# Fitting a minibinder to a GH16 domain-containing protein

This site on the GH16 domain-containing protein posed a mixed chemical problem. It put aromatic rings, charged groups and exposed backbone close together, so a binder had to cover greasy surface without leaving polar atoms stripped of water and unpartnered.

Target sequence: MTADSSKSTPITYSPAATGATWSALGKSLVWAEEFDAPIEWGAKWVGDRTSAYRYANHNPDDNKLDWLDPGCVTVSGGVATFTATPAAHTLESGLQAWRTGLLTTEYTAEGFQVRTGDCAEIRLRLPSGNGAWPALWTWKDGGNEVDTFEYHPDNPHLLELSNHVNDACTYYTDAHAVVPGRWVTIASHYGEHCVDWYVDGRRVFRDGTGVGGDWSAYLILNLSLCAGAYHPAPSAPGPVTFAVGHLRVYR

Starting minibinder, 93 residues: MRPVGVKILEEFTITDKNGDKYEVYVILKIAPSKKEDKLIAELHIFLKSEEGFTEKVNLPESGSFELDASEEEIIEKMREKSKILIEKLKKLL

In silico complex, binder last:
């Protein structure tokens, strides 16, 4: 019947009341992934490749151990769990790959893209295991990258927030809101003249550059594994896990 | 997503002349240089208001440095630079 979709202790979803922020700015929900039904592979999400990785399903050049496998993303109780474990593959670097999960809207029948003016909101539980490198980001045609967040547990209270359209980045610390193993809501507004980032409904940073008036990109939500440069690598046998409660886009 | 090192070098609270409190933190970013066997070190200084809004501070002595040194030597050197920058920041606030 339904396979055991959770390799770890079930993660209880801890919702937050954050939707009022976007309504107050005149935005309406236009796309959502609530993770309350099986993942719609092919229609809504692809999980076996991304154009952002040199080899589509793995990317050894970027300090990553990732070997993408859709089976590494499972849904239970309104939560998507990304689970990474050692894989039976040797990367071009000579290091052992780790099977892990990625969700992209590229290559899908829906083909959903965020665009200038959109707000993307994610509710997630930060990982605590060494080597975890979760992210929500955008990608199209070799660029158009904005990172709503990146996180490494060895910097336990720090989010990395980046707009690569104009090479802007910041490093947000918050010992209260950003804590390993706790739920947090992170959002970015892809403004023409500024990107704004929000943590638990509060604007925490605004760049001075934005994405321009005609920007669009596919969403990527994934758990990367660090190969060990600058941040610790994962320890076998794992698992390393990352949990997401929802991803919503307001326009 | 690019492979870069990030370390917090300094983290403290400061009160400006008007009595407003800020959390200050200095970030060292380490990345490989295009030049062989060198590293790029960047110092980033942030002020965080009590409301949580973060602003990047631009001081003349902050910025990007290309160094032919070990990661440990870069960290130690950049801690020294960060202390100097913090003293300048305190005088400006």
């Amino acid at each position: 019947m339904t396979a055991d979709s959770s390799k770890s202790t079930p993660i209880t979803y801890s919702p937050a009341a954050t939707g009022a922020t976007w309504s107050a700015l005149g935005k309406s929900l236009v796309w959502a992934e609530e993770f309350d039904a099986p993942i719609e592979w092919g229609a809504k999400w692809v999980g076996d490749r991304t154009s952002a990785y040199r080899y589509a399903n793995h990317n050894p050049d970027d300090n990553k151990l990732d070997w993408l496998d859709p089976g590494c993303v499972t849904v239970s109780g309104g939560v998507a769990t990304f689970t990474a474990t050692p894989a039976a593959h040797t990367l071009e670097s000579g290091l052992q790959a780790w099977r892990t999960g990625l969700l992209t809207t590229e290559y899908t029948a829906e083909g959903f893209q965020v665009r200038t003016g959109d707000c993307a909101e994610i509710r997630l539980r930060l990982p605590s295991g060494n080597g975890a490198w979760p992210a929500l980001w955008t990608w199209k045609d070799g660029g158009n990258e904005v990172d709503t967040f990146e996180y490494h547990p060895d910097n336990p209270h720090l989010l990395e927030l980046s707009n690569h359209v104009n090479d802007a980045c910041t490093y947000y610390t918050d010992a209260h809101a950003v804590v390993p193993g706790r739920w947090v809501t992170i959002a970015s507004h892809y403004g023409e003249h500024c990107v704004d980032w929000y943590v638990d409904g509060r604007r925490v940073f605004r760049d001075g550059t934005g994405v321009g008036g005609d920007w669009s990109a596919y969403l990527i939500l994934n758990l990367s594994l660090c190969a060990g440069a600058y941040h610790p690598a994962p320890s076998a046998p794992g698992p390393v896990t990352f949990a997401v409660g929802h991803l919503r886009v307001y326009r | 997503m690019r492979p870069v090192g990030v370390k917090i070098l300094e983290e403290f609270t400061i009160t400006d002349k008007n009595g407003d409190k800020y959390e200050v933190y200095v970030i060292l970013k380490i990345a490989p240089s295009k030049k062989e066997d060198k590293l790029i070190a960047e110092l980033h200084i942030f002020l965080k208001s009590e409301e949580g809004f973060t602003e990047k501070v631009n001081l003349p002595e902050s910025g990007s440095f290309e160094l032919d040194a070990s990661e440990e030597e870069i960290i130690e050197k950049m801690r020294e630079k960060s202390k100097i920058l913090i003293e300048k920041l305190k005088k400006l606030l």

All structures and outcomes here came from computational prediction, and none from an assay. Each mutant was built on and compared with the best design so far, which I call the template.

## The N-terminal loop

The first mutant was Met1Val/Gly5Met. Binder Met1 had rested against target Trp133, Ala135, Trp137 and Glu150, with a backbone hydrogen bond to Glu145, while Gly5, in strand 1, grazed target Tyr230 and His231. Predicted affinity was maintained, and the template stayed. Val1 only brushed target Asp62, whereas Met5 lay against target Tyr230. A gain may have offset a loss, but neither substitution was tested alone.

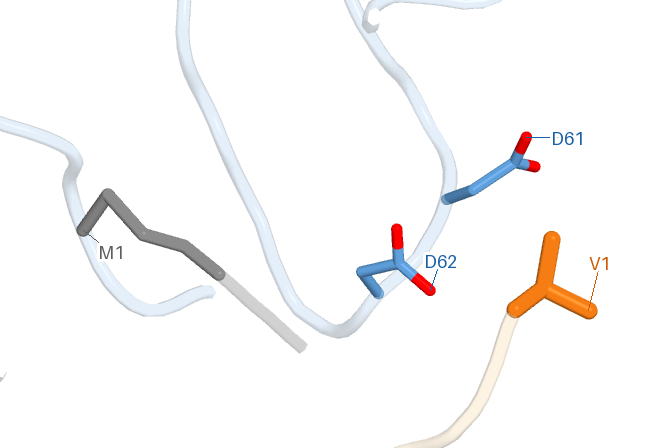
Met1Val near target Asp61 and Asp62, with the old binder laid onto the new pose, the old side chain gray, the new one orange and target residues blue. Each close-up shows one of several predicted models, with close polar atoms joined by dashes; a bond that most other predictions lack is treated as absent in the text.

Val4Lys changed a loop residue whose backbone hydrogen-bonded to target His231. This variant was a stronger predicted binder and became the template. Lys4 kept that bond and formed salt bridges with target Glu150 and Glu160, while the Met1 backbone gained a bond to target Lys64. The long, positive side chain probably supplied a countercharge that valine could not.

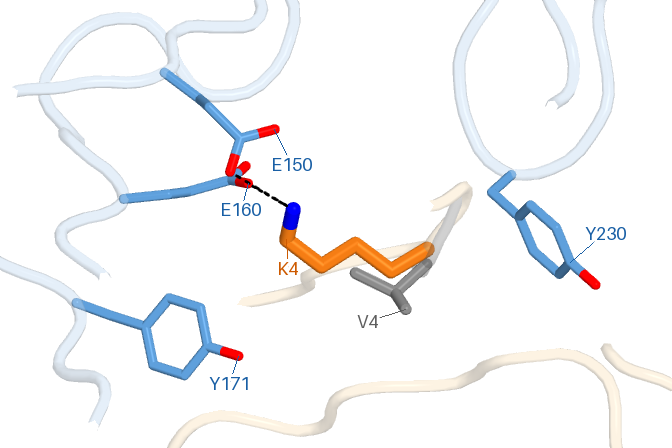
Val4Lys with target Glu150, Glu160, Tyr171 and Tyr230.

Arg2Met replaced a loop arginine that only skimmed target Trp133. For this mutant, modelled binding deteriorated. Met2 made just a glancing contact with target Asp62, so the contacts did not explain the result, though losing positive charge near an acidic surface may have mattered.

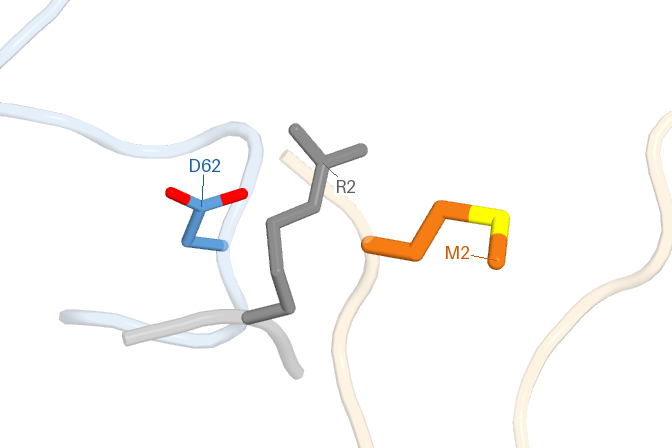
Arg2Met beside target Asp62, with the old binder superposed on the new pose.

## Across the sheet and its flanking loops

Glu51Phe altered the loop before strand 4, where the glutamate had marginal contact with target Arg202. The prediction flagged it as looser than the template. Phe51 was equally peripheral, leaving no clear explanation in the contacts. An exposed loop may simply suit a charged group better than a ring with nothing to cover.

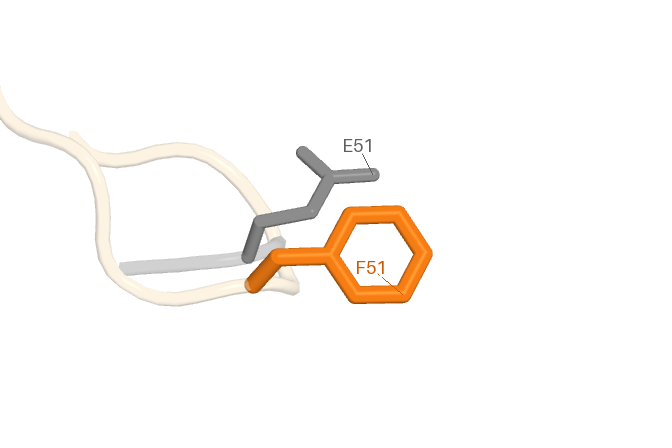
Glu51Phe, with no target residue close enough to be drawn.

Phe46Tyr/Glu71Asp changed a strand 3 ring that lay on target Thr170 and Tyr171, and a helix residue at the fringe of target Tyr230. Computed affinity was lower than the template's. Tyr46 kept the same partners, but Asp71 had no stable contact. Binder Met1 also lost its bond to target Lys64, and binder His44 its packing on target Tyr171. The added hydroxyl apparently bought nothing, though either substitution could have caused the decline.

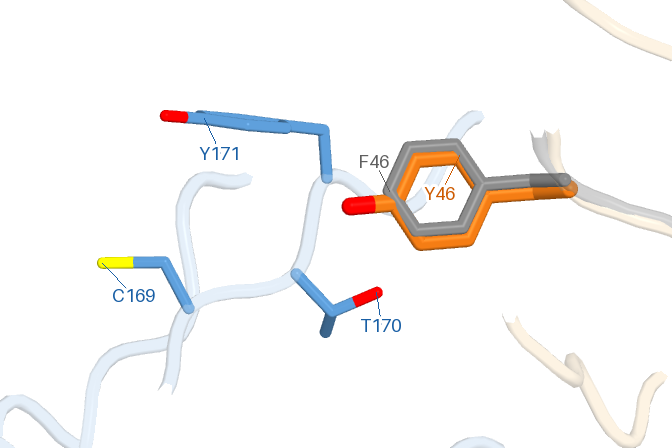
Phe46Tyr with target Cys169, Thr170 and Tyr171.

Next came Ile27Leu/Ile30Thr in strand 2, where Ile27 had leaned on target Tyr171 and Ile30 on target Tyr230. Predicted affinity worsened. Leu27 additionally reached target Leu158, but binder Val6 lost that contact and binder His44 left target Tyr171. Thr30 hardly reached target Tyr230, which binder Pro3 now touched. The smaller, more polar threonine or the reshaped packing at position 27 may have loosened the fit.

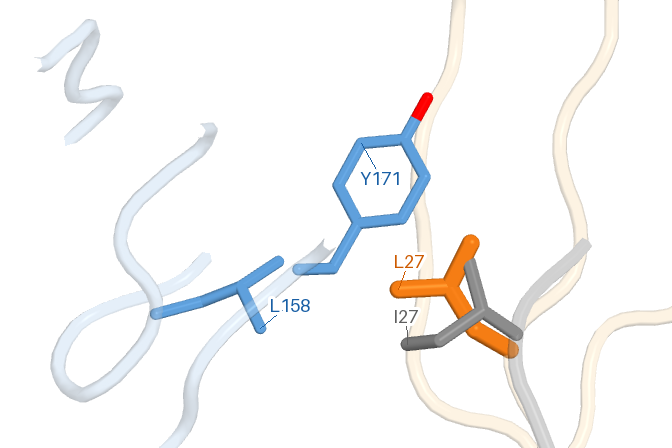
Ile27Leu with target Leu158 and Tyr171.

In Pro3Ala/Lys48Leu, the loop proline had sat against target Asp62, while the strand 3 lysine lay along target Tyr172 and hydrogen-bonded to the Thr173 backbone. The mutant was modelled as an equally effective binder and was not carried forward. Ala3 added a backbone bond to target Asp62, and Leu48 kept only the packing. Binder Lys4 lost its bond to target His231, and binder Tyr25 traded its hold on target Tyr171 for a bond to Thr173. Gains and losses plausibly balanced.

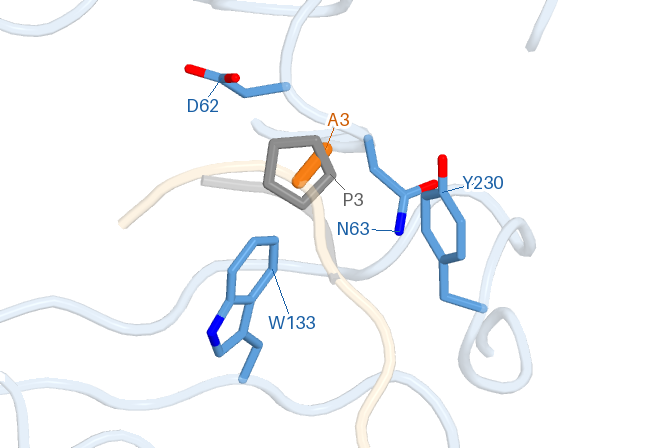
Pro3Ala with target Asp62, Asn63, Trp133 and Tyr230.

Phe46Asn removed the ring covering target Thr170 and Tyr171. Predicted binding persisted about unchanged, and the template was kept. Asn46 hydrogen-bonded to target Thr170 and the Tyr171 backbone, the Met1 backbone gained a bond to target Asp147, and binder Tyr25 made the same trade as before. Well-placed polar contacts could apparently stand in for aromatic packing here.

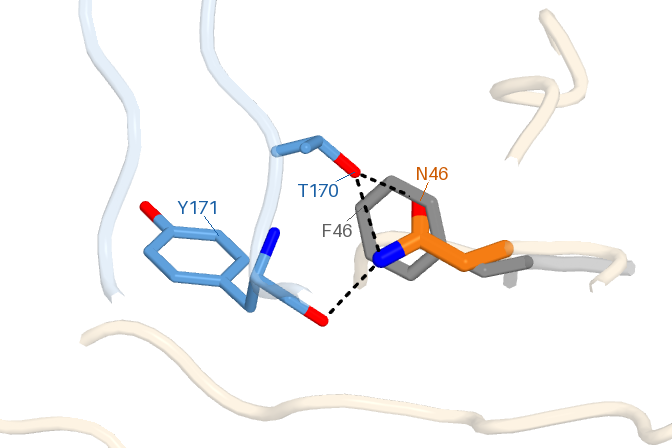
Phe46Asn with target Thr170 and Tyr171.

Ile8Val/Lys48Ser shortened a strand 1 residue resting on target Leu158 and the lysine that engaged target Tyr172 and Thr173. It was flagged as far looser in the prediction. Val8 still met target Leu158 and added packing and a backbone bond with Asn155, but Ser48 had no lasting contact. Binder Lys4 lost its salt bridge to target Glu160, and binder Tyr25 let go of target Tyr171. Serine was probably too short to reach, although its effect was not isolated.

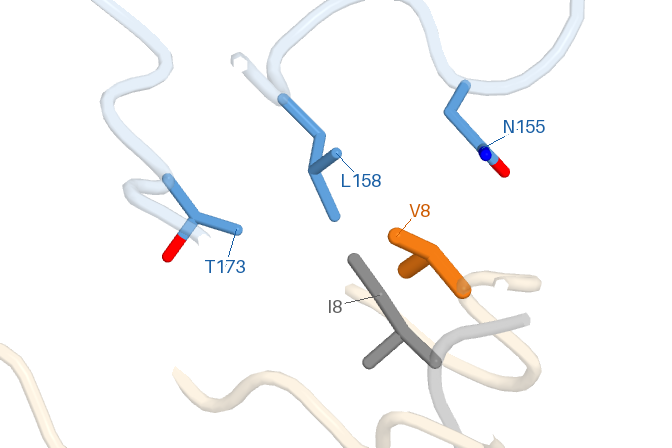
Ile8Val with target Asn155, Leu158 and Thr173.

## Strands 3 and 4

Lys48Leu/Phe53Pro changed that same lysine and a strand 4 ring spread over target Arg203, Val204, Phe205 and Arg206. Relative to the template, expected affinity was lower. Leu48 merely grazed target Thr173, and Pro53 retained only target Val204. Binder Gly52 gained a backbone bond to target Arg202, while binder Tyr25 again left target Tyr171. Since Leu48 had been tolerated in another pairing, suspicion fell on proline, which covers less surface and fits strands poorly.

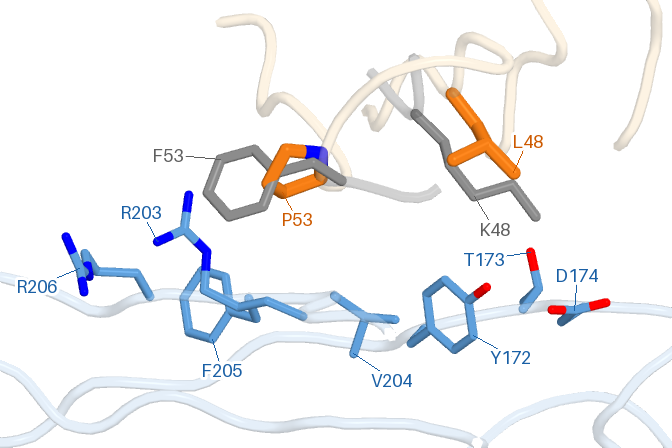
Lys48Leu/Phe53Pro with target Tyr172 to Asp174 and Arg203 to Arg206.

Lys48Tyr/Gly52Asn/Phe53Leu revisited both positions, along with a glycine that lightly touched target Tyr172, Arg202 and Val204. Computed affinity worsened. Tyr48 lay on target Tyr172 without the lysine's hydrogen bond, Asn52 found no steady partner, and Leu53 covered only target Arg203 and Val204. Binder Tyr25 and His44 both lost their hold on target Tyr171. Reduced coverage at position 53 was again a plausible contributor.

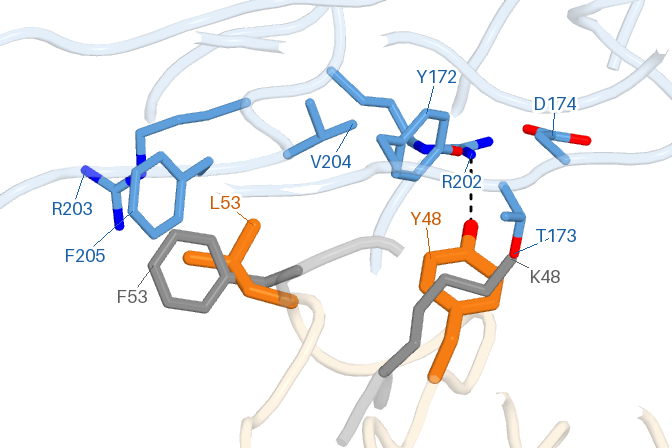
Lys48Tyr/Phe53Leu with target Tyr172 to Asp174 and Arg202 to Phe205.

## Around the target's aromatic residues

Met1Phe/Tyr25Phe/Glu71Asp changed the methionine lodged against target Trp133 and Trp137, the strand 2 tyrosine bonded to the backbone of target Tyr171, and the glutamate near target Tyr230. This variant was a much weaker predicted binder. Phe1 had no stable contact, Phe25 kept its packing without the bond, and Asp71 settled against target Tyr230. Binder Lys4, Val6 and Pro32 also lost contacts. A rigid ring may not have fitted where flexible methionine did, but mutants that shed either the Met1 packing or that Tyr25 bond had been tolerated, so no single cause stood out.

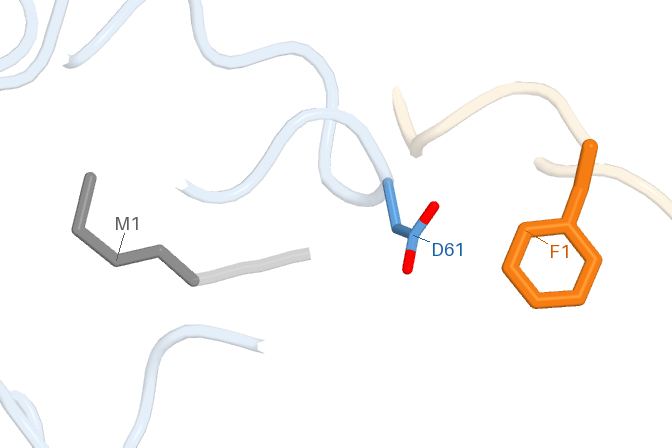
Met1Phe near target Asp61, with the old binder superposed on the new pose.

Gly5Phe/Lys29Gln replaced the glycine skirting target Tyr230 and His231 and a strand 2 lysine that scarcely reached target Tyr171. Modelled binding improved, making this the template. Phe5 lay against target Tyr230, and Gln29 hydrogen-bonded to target Tyr171. Binder Arg2 gained a salt bridge to target Asp167, and binder Pro3 and Lys4 gained packing while Val6, Ile30 and His44 lost some. Engaging these tyrosines more directly probably helped, though the credit could not be divided.

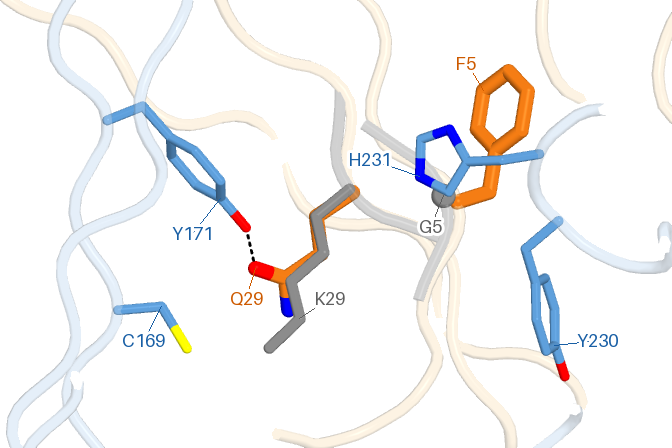
Gly5Phe/Lys29Gln with target Cys169, Tyr171, Tyr230 and His231.

In Val6Ile/His44Phe/Thr54Ile, Val6 had touched target Tyr171 and bonded through its backbone to Asn155. His44 only brushed target Tyr171, and Thr54 paired backbones with target Val204 while touching Phe205. The prediction flagged the mutant as tighter, and it became the template. Both backbone bonds survived, Ile6 added target Glu160 and His231, Phe44 rested on target Tyr171, and Ile54 added target Tyr172. Binder Pro3 also reached target Trp133, and binder Lys56 bonded to the backbone of target Cys169. Together, the larger nonpolar side chains likely filled gaps.

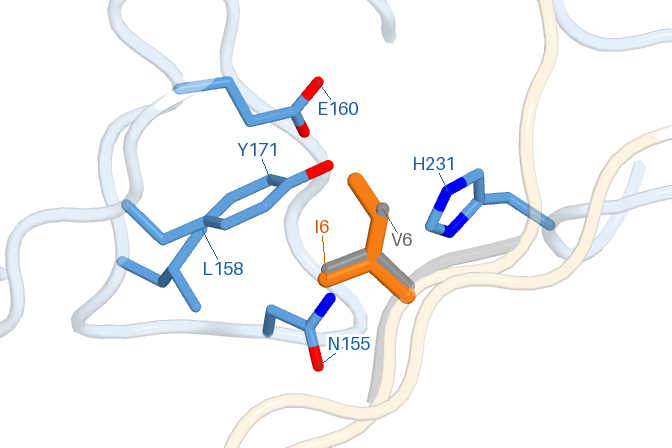
Val6Ile with target Asn155, Leu158, Glu160, Tyr171 and His231.

Pro3Gly removed a ring that by then touched target Asp62, Asn63, Trp133 and Tyr230. Predicted affinity was similar to the template's, so proline stayed. Gly3 made a backbone-to-backbone hydrogen bond with target Asp62, which may have compensated for the lost packing.

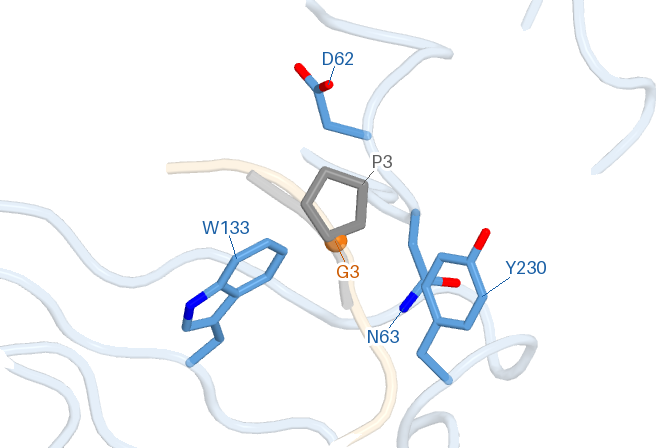
Pro3Gly with target Asp62, Asn63, Trp133 and Tyr230.

## The whole interface

The best design carried Val4Lys/Gly5Phe/Val6Ile/Lys29Gln/His44Phe/Thr54Ile and was predicted to bind far better than the starting minibinder.

Final sequence: MRPKFIKILEEFTITDKNGDKYEVYVILQIAPSKKEDKLIAELFIFLKSEEGFIEKVNLPESGSFELDASEEEIIEKMREKSKILIEKLKKLL

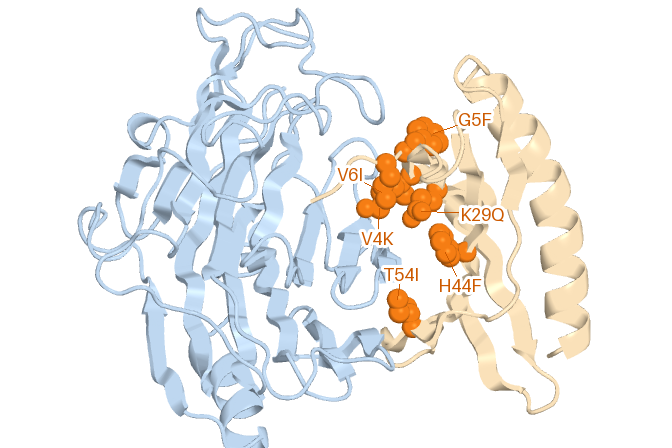
The final complex, with the target pale blue, the binder pale orange and side chains that differ from the start as orange spheres.

The predictions favored positive charge in the binder's N-terminal loop, with Lys4 and Arg2 each supported by a single substitution. They also favored covering target Tyr171, Tyr172 and Tyr230, using aromatics at binder positions 5 and 44, isoleucines at 6 and 54, and a hydrogen-bonding glutamine at 29, although these were tested only in groups. Binder Met1, Tyr25, Lys48 and Phe53 carried much of the remaining interface, while positions 3 and 46 accepted a hydrogen bond in place of some packing.

The predictions argued against methionine at position 2 and phenylalanine at 51. They also disfavored combinations that shrank the side chains at 8 and 48, at 30 or at 53, and both combinations containing Asp71, including the one with phenylalanines at 1 and 25.